Designing a minibinder for a Chloroflexota GTP-binding protein

The starting design is an 80-residue minibinder that lays two helices across the strands, loops and a short helical stretch of a GTP-binding protein from Chloroflexota. Every structure and outcome here is a prediction, and no binding measurements are involved.

Target sequence: MRELTKKVCLLGDFYVGKTSLVRRFVEGRFDERYLSSIGVKVDRRVMHVPVDDGDVALTLMLWDLASESDGSPVVPSYYRGASGAILVCDLTRPDTLSAVGRYAERLLATNPEAALVLAANKEDLEEERRVAEDDLAAVAAELQAPIHLTSARTGAGVEELFQQLGMLLLRASRP

Starting design: MSAKERIDELLVKALLIGNKYFPLFKTKEQKDILIDWEMKILLKEKDMKKEGYSDEETEKVIKELVEEFEEDMKELLKEN

Structure prediction before any mutation:
């Protein structure tokens, strides 16, 4: 059985639901480590990704920046060695979609081969939706990042998001 | 200070060692060795917690790994 470990960054503005998406994906016991002096949370989750000749046991090390500081000396530690990122926007707030490109740019500057997926979160808030589908598609095309409409509250799209990410990470990991 | 808090400080120290050496390395191979060390230390702490080791036992192992990490980084830098 193949076993791989990959670092993944969660990127997005505050209150888009980054932490809630991780909590929804990581059922049962959290293996969370909060590094309070640098404001980072690191979670671990093992997932299985089916391939032609069996399963790969993929350990995701999920890094979440608990407090944002663009000039912080911890920023290099946060991005260093990332194999992928989950870019998160809030479907009720168009400015959070506009911000996704800037987060992606910073990650790709350090990790140009990183796999990207886009989580358009809060899918369940239909009456409050302010992000147009054409705008989502344009950002996804520019970033070459598959889109998943997600809700951390209902669980919609969450498993599909992480499965897509796992598949992309395996393609990128061919040494 | 508790063993748990000392483990947290050791993990942060590992990341700070990474910050110190990463910009000094010139090759992808050197950078990948550093990244692999950081991941090894973080995973070891989580594995020991899952397997029921005490915080004191875990602290001792993580401290040794952090010391080995920095020593390996010093040696790797000599190859520049």
């Amino acid at each position: 059985m193949r076993e791989l470990t990959k670092k993944v960054c969660l990127l997005g503005d505050f209150y888009v639901g980054k932490t809630s998406l991780v909590r929804r994906f990581v059922e049962g016991r959290f293996d969370e480590r909060y590094l309070s002096s640098i404001g980072v949370k690191v979670d671990r989750r093992v997932m299985h990704v089916p391939v032609d000749d069996g399963d790969v046991a993929l350990t995701l090390m999920l890094w979440d920046l608990a407090s944002e500081s663009d000039g912080s000396p911890v920023v290099p530690s946060y991005y260093r060695g990332a194999s992928g990122a989950i870019l998160v926007c809030d479907l009720t707030r168009p400015d959070t979609l506009s911000a996704v490109g800037r987060y992606a740019e910073r990650l790709l500057a350090t990790n140009p081969e990183a796999a990207l997926v886009l989580a358009a979160n809060k899918e369940d808030l239909e009456e409050e939706r302010r992000v147009a589908e054409d705008d989502l598609a344009a950002v996804a095309a520019e970033l070459q990042a598959p889109i998943h409409l997600t809700s951390a509250r209902t669980g919609a799209g969450v498993e599909e998001l992480f499965q897509q990410l796992g598949m992309l990470l395996l393609r990128a990991s061919r040494p | 200070m508790s063993a748990k808090e000392r483990i947290d400080e050791l993990l942060v120290k590992a990341l700070l060692i990474g910050n110190k050496y990463f910009p000094l390395f010139k090759t992808k191979e050197q950078k990948d060795i550093l990244i692999d060390w950081e991941m090894k230390i973080l995973l070891k702490e989580k594995d020991m917690k899952k397997e029921g080791y005490s915080d004191e036992e875990t602290e001792k192992v993580i401290k040794e790994l952090v010391e080995e990490f920095e020593e390996d980084m010093k040696e790797l830098l000599k190859e520049n």

The binder's first helix runs past target R33, L35, W63 and S77, and its second crosses M61 and R44. Both reach target R80. Each design is built on and compared with the template, the best design so far.

What does D8R/K46S do? Binder D8 forms a salt bridge with target R33. Binder K46 pairs with target D31, hydrogen-bonds to the D31 and V42 backbones and packs against V42, R44 and M61.

Prediction: The design ranks lower, and the binder shifts. R8 turns to target S37, while S46 touches only target Y34. Losing both salt bridges and the lysine's reach probably loosens the fit.

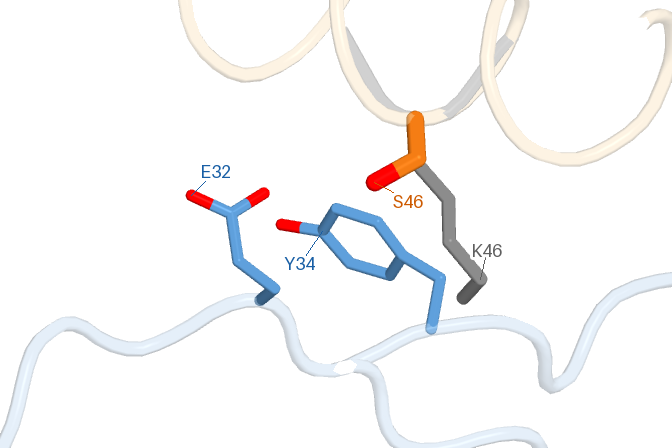
K46S near target E32 and Y34, with the old binder overlaid on the new pose; old side chains are gray, new ones orange and target residues blue. The close-ups each come from a single predicted structure, whose polar contacts are dashed; the text follows the consensus of the predictions, so the two can differ.

How does V12I/L15F fare? Binder V12 rests on target L35 and I38. Binder L15 lies against target W63 and S77, with a backbone hydrogen bond to R80.

Prediction: The pair is expected to hurt. F15 keeps the leucine's contacts and adds target I38, while I12 loses target L35. The extra bulk may fit poorly, though neither mutation is tested alone.

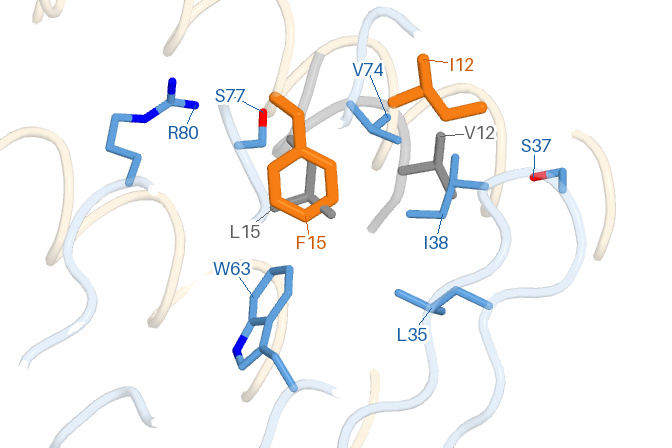
V12I/L15F among target L35, I38, W63, S77 and R80.

What about N19W/F22Y? Binder N19 hydrogen-bonds to target R80, and binder F22 leans on the same arginine.

Prediction: This design ranks below the template. Y22 still meets R80, but W19 lies against target V74 and S77. Its packing apparently fails to make up for the lost hydrogen bond.

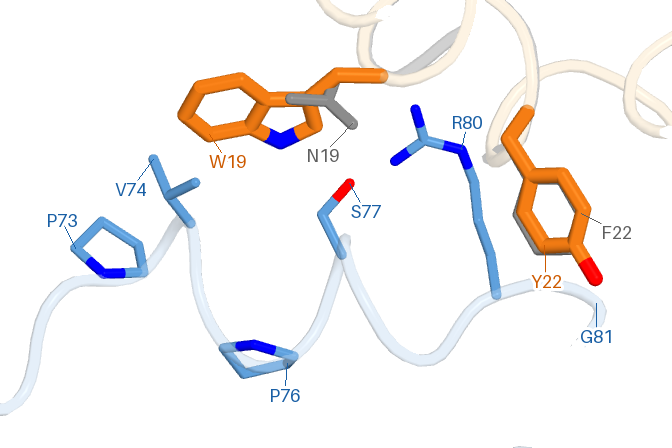
N19W/F22Y beside target V74, S77 and R80.

What follows from D8F/M39V? Binder D8 pairs with target R33, and binder M39 rests on target M61.

Prediction: The ranking falls sharply, and the binder moves. F8 meets target S37 and I38, and V39 meets V42, M61 and W63. Binder L11 leaves target R33 and L35, and binder L15 leaves W63, so the new contacts seem to come at the cost of the original seating.

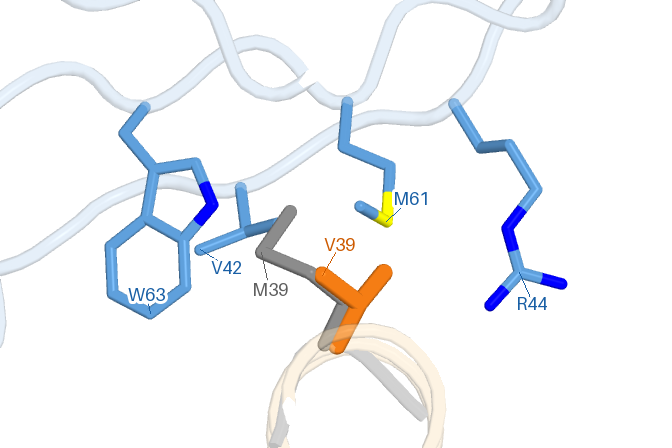
M39V with target V42, M61 and W63, the old binder overlaid on the new pose.

Does F22H change anything? The phenylalanine ring of binder F22 lies against target R80.

Prediction: The ranking is about the same, and the template stays. H22 also lies against R80, suggesting that either ring can cover the arginine.

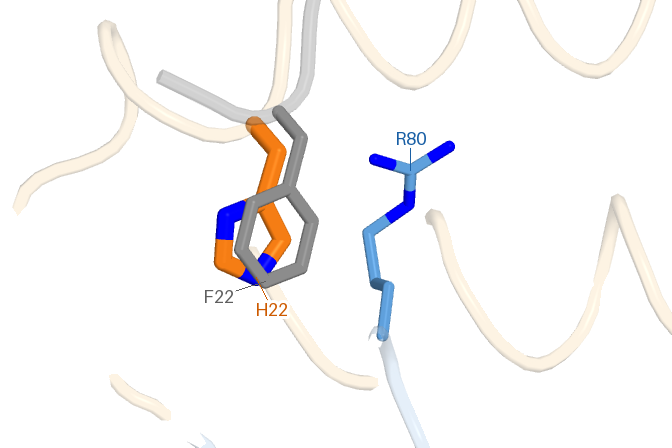
F22H next to target R80.

How does D8E/L43D compare? Binder D8 bridges to target R33, while binder L43 covers target T5 and M61.

Prediction: It ranks far lower, and no reliable binding arrangement emerges. E8 retains its charge, so placing a carboxylate on a largely nonpolar patch at 43 is the likelier cause, though the two effects cannot be separated.

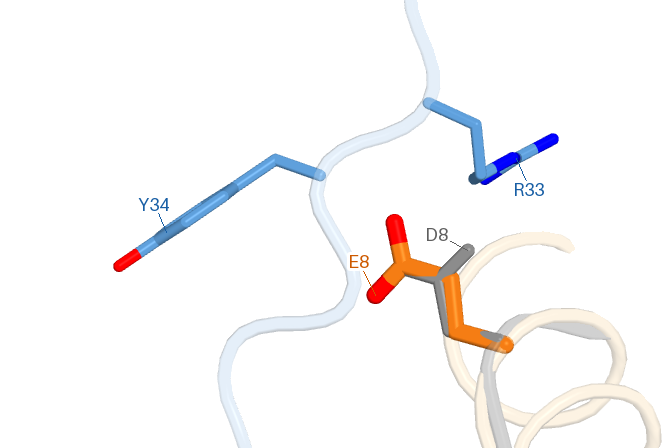
D8E near target R33 and Y34, with the variant overlaid on the earlier pose.

What happens with N19D/L42F? Binder N19 hydrogen-bonds to target R80, and binder L42 touches target W63.

Prediction: The design ranks higher and becomes the template. D19 forms a salt bridge with R80, and F42 spreads over target L35, V42 and W63. Binder K49 gains a salt bridge to target D31, while binder E45 loses its own to R33. Charge pairing and fuller hydrophobic packing could both contribute.

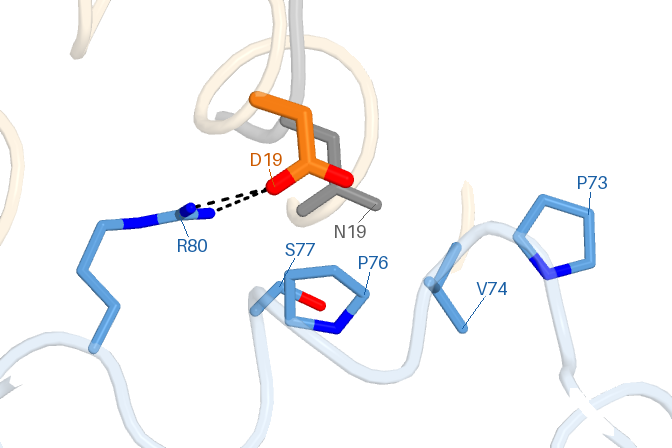
N19D beside target P76, S77 and R80.

What does L15P/D47E bring? Binder L15 contacts target W63, S77 and R80, and binder D47 pairs with target R44.

Prediction: The mutations are expected to hurt badly, leaving the binder's placement uncertain. Proline lacks the amide hydrogen a helix needs and has less reach than leucine, making it a more plausible culprit than the conservative D47E.

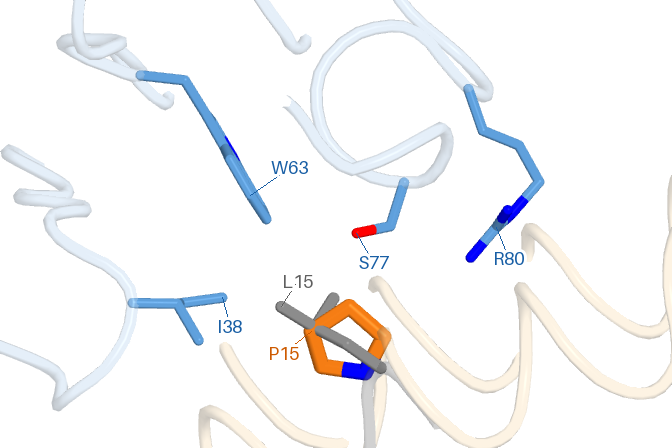
L15P with target I38, W63, S77 and R80.

How does K46F play out? In the template, binder K46 pairs with target D31, hydrogen-bonds to the V42 backbone and lies along V42 and R44.

Prediction: This mutation is expected to help, and it joins N19D/L42F in the template. F46 nestles among target D31, E32, R33, V42, R44 and M61, and binder E45 regains its salt bridge to R33. Filling this site seems to outweigh losing the salt bridges from binder K46 and K49 to D31.

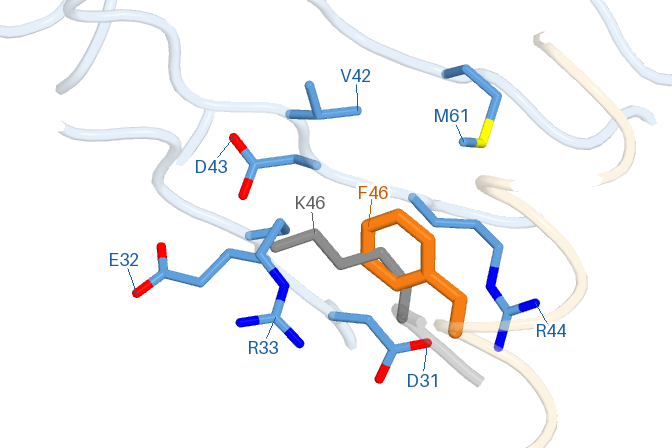
K46F among target D31, E32, R33, V42, R44 and M61.

What is the effect of K4E/K50E? Binder K4 only grazes target R33, and binder K50 sits near the like-charged target R44.

Prediction: The ranking hardly moves, so neither mutation is kept. E4 and E50 form salt bridges with R33 and R44, respectively. Both arginines already have acidic partners, which may leave little to gain.

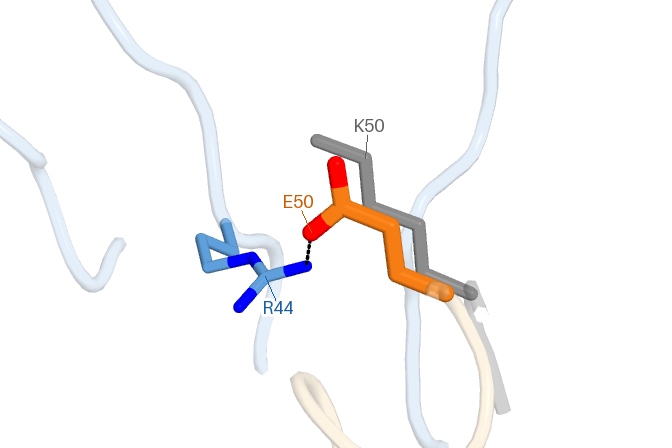
K50E next to target R44.

Where does D19M/I35Q land? Binder D19 touches target P76, hydrogen-bonds to the S77 backbone and pairs with R80. Binder I35 rests on target R80 and G81.

Prediction: It ranks well below the template. Q35 keeps the isoleucine's partners, but M19 touches only target P73. The loss of the aspartate's polar bonds is the likeliest reason, although the glutamine may add to the cost.

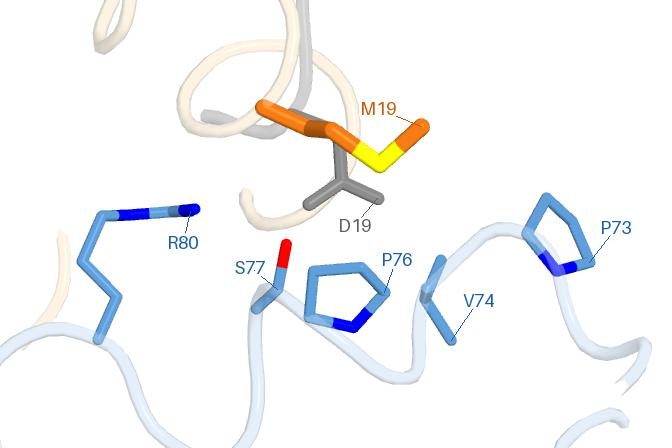
D19M near target P73, P76, S77 and R80.

What does M39N do on its own? Binder M39 now stretches across target T5, K7 and M61.

Prediction: The change is expected to hurt. N39 merely brushes T5, and binder I35 loses touch with target R80. This site appears to need methionine's long, nonpolar side chain.

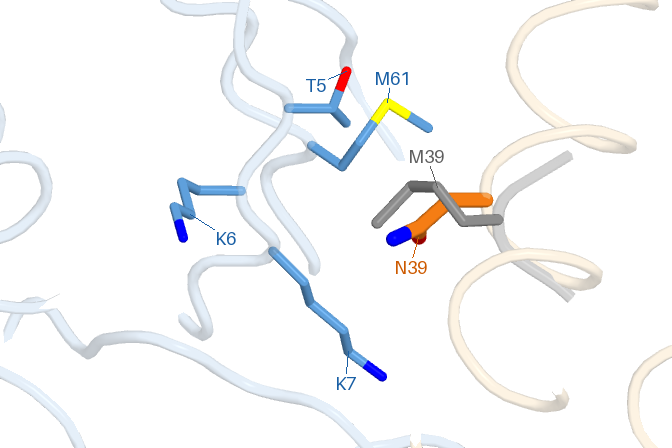
M39N near target T5, K7 and M61.

And L11N/M39K? Binder L11 packs against target R33 and L35, and binder M39 against target T5, K7 and M61.

Prediction: This design ranks much lower. N11 keeps only L35, K39 just skims target T5 and G81, and binder D8 loses its salt bridge to R33. Lysine has the length, but its charge probably suits neither M61 nor the nearby K7.

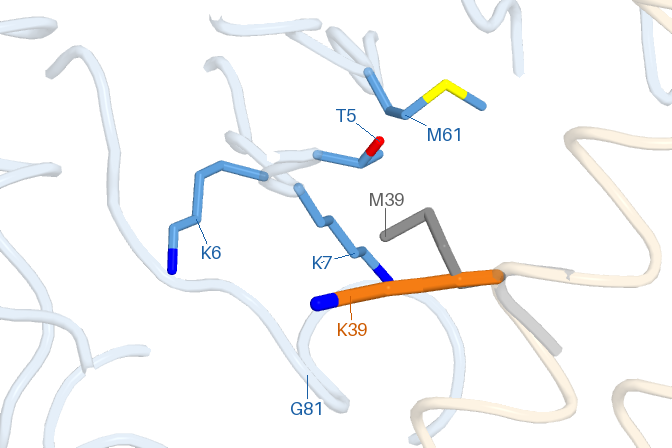
M39K with target T5, K7, M61 and G81.

What comes of M39H/L43Q? Binder M39 and L43 both cover target T5 and M61, and M39 also reaches K7.

Prediction: The pair ranks lower. Q43 hydrogen-bonds to T5, but H39 makes only glancing contact with target K7 and G81. Neither packs against M61, and the hydrogen bond seems a poor substitute.

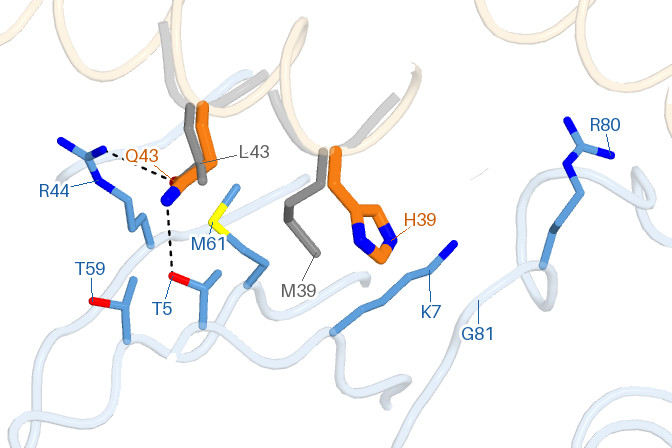
M39H/L43Q around target T5, K7, M61 and G81.

Does K4R matter? Binder K4 sits at the edge of the interface, scarcely reaching target R33.

Prediction: The design ranks level with the template and is not adopted. R4 brings a like charge close to R33, and binder L11 loses contact with that arginine. The contacts do not explain why this costs nothing evident.

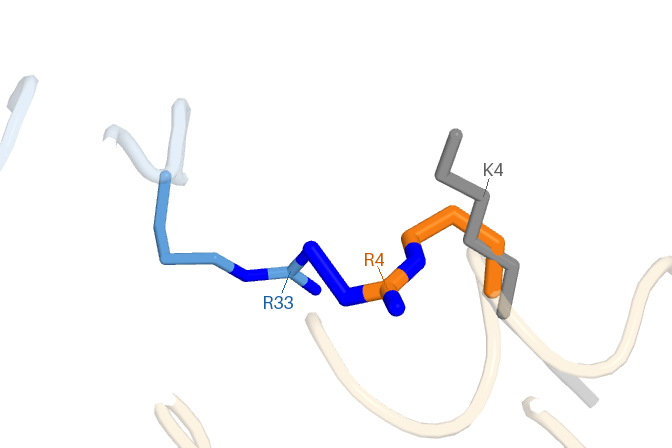
K4R next to target R33.

The best design overall carries N19D/L42F/K46F. It ranks far higher than the start, and its interface is predicted with confidence.

Final design: MSAKERIDELLVKALLIGDKYFPLFKTKEQKDILIDWEMKIFLKEFDMKKEGYSDEETEKVIKELVEEFEEDMKELLKEN

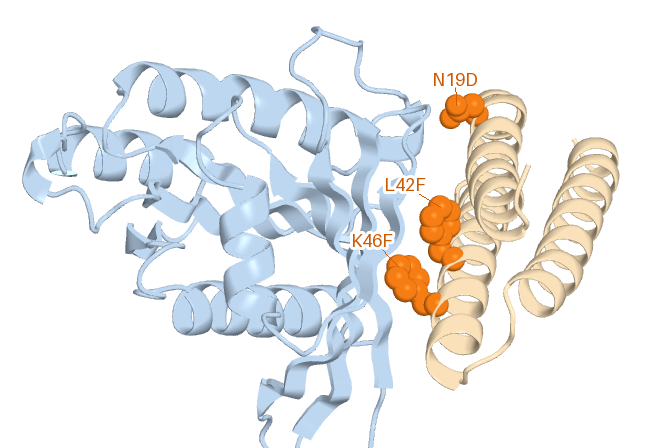
The final complex, with the target pale blue, the binder pale orange and the side chains at N19D/L42F/K46F as orange spheres.

The predictions favor a hydrophobic center flanked by acids that meet the target's arginines. The clearest evidence from single mutations supports phenylalanine at binder 46, near target V42 and R44, and methionine at binder 39, over target M61. Paired mutations support aspartate at binder 19 for target R80, phenylalanine at 42 over target L35 and W63, and leucines at binder 11, 15 and 43. Binder D8 and E45 pair with target R33, E38 with R80, and D47 with R44. Binder 22 accepts phenylalanine or histidine, and extra acids at 4 and 50 bring no clear gain.

The predictions argue against shorter or polar side chains at binder 39, polar ones at 11 and 43, proline in the first helix, added bulk at 12 and 15 together, and large nonpolar residues at 8 or 19. Most of these cautions rest on paired mutations, so the blame on any one residue remains an inference.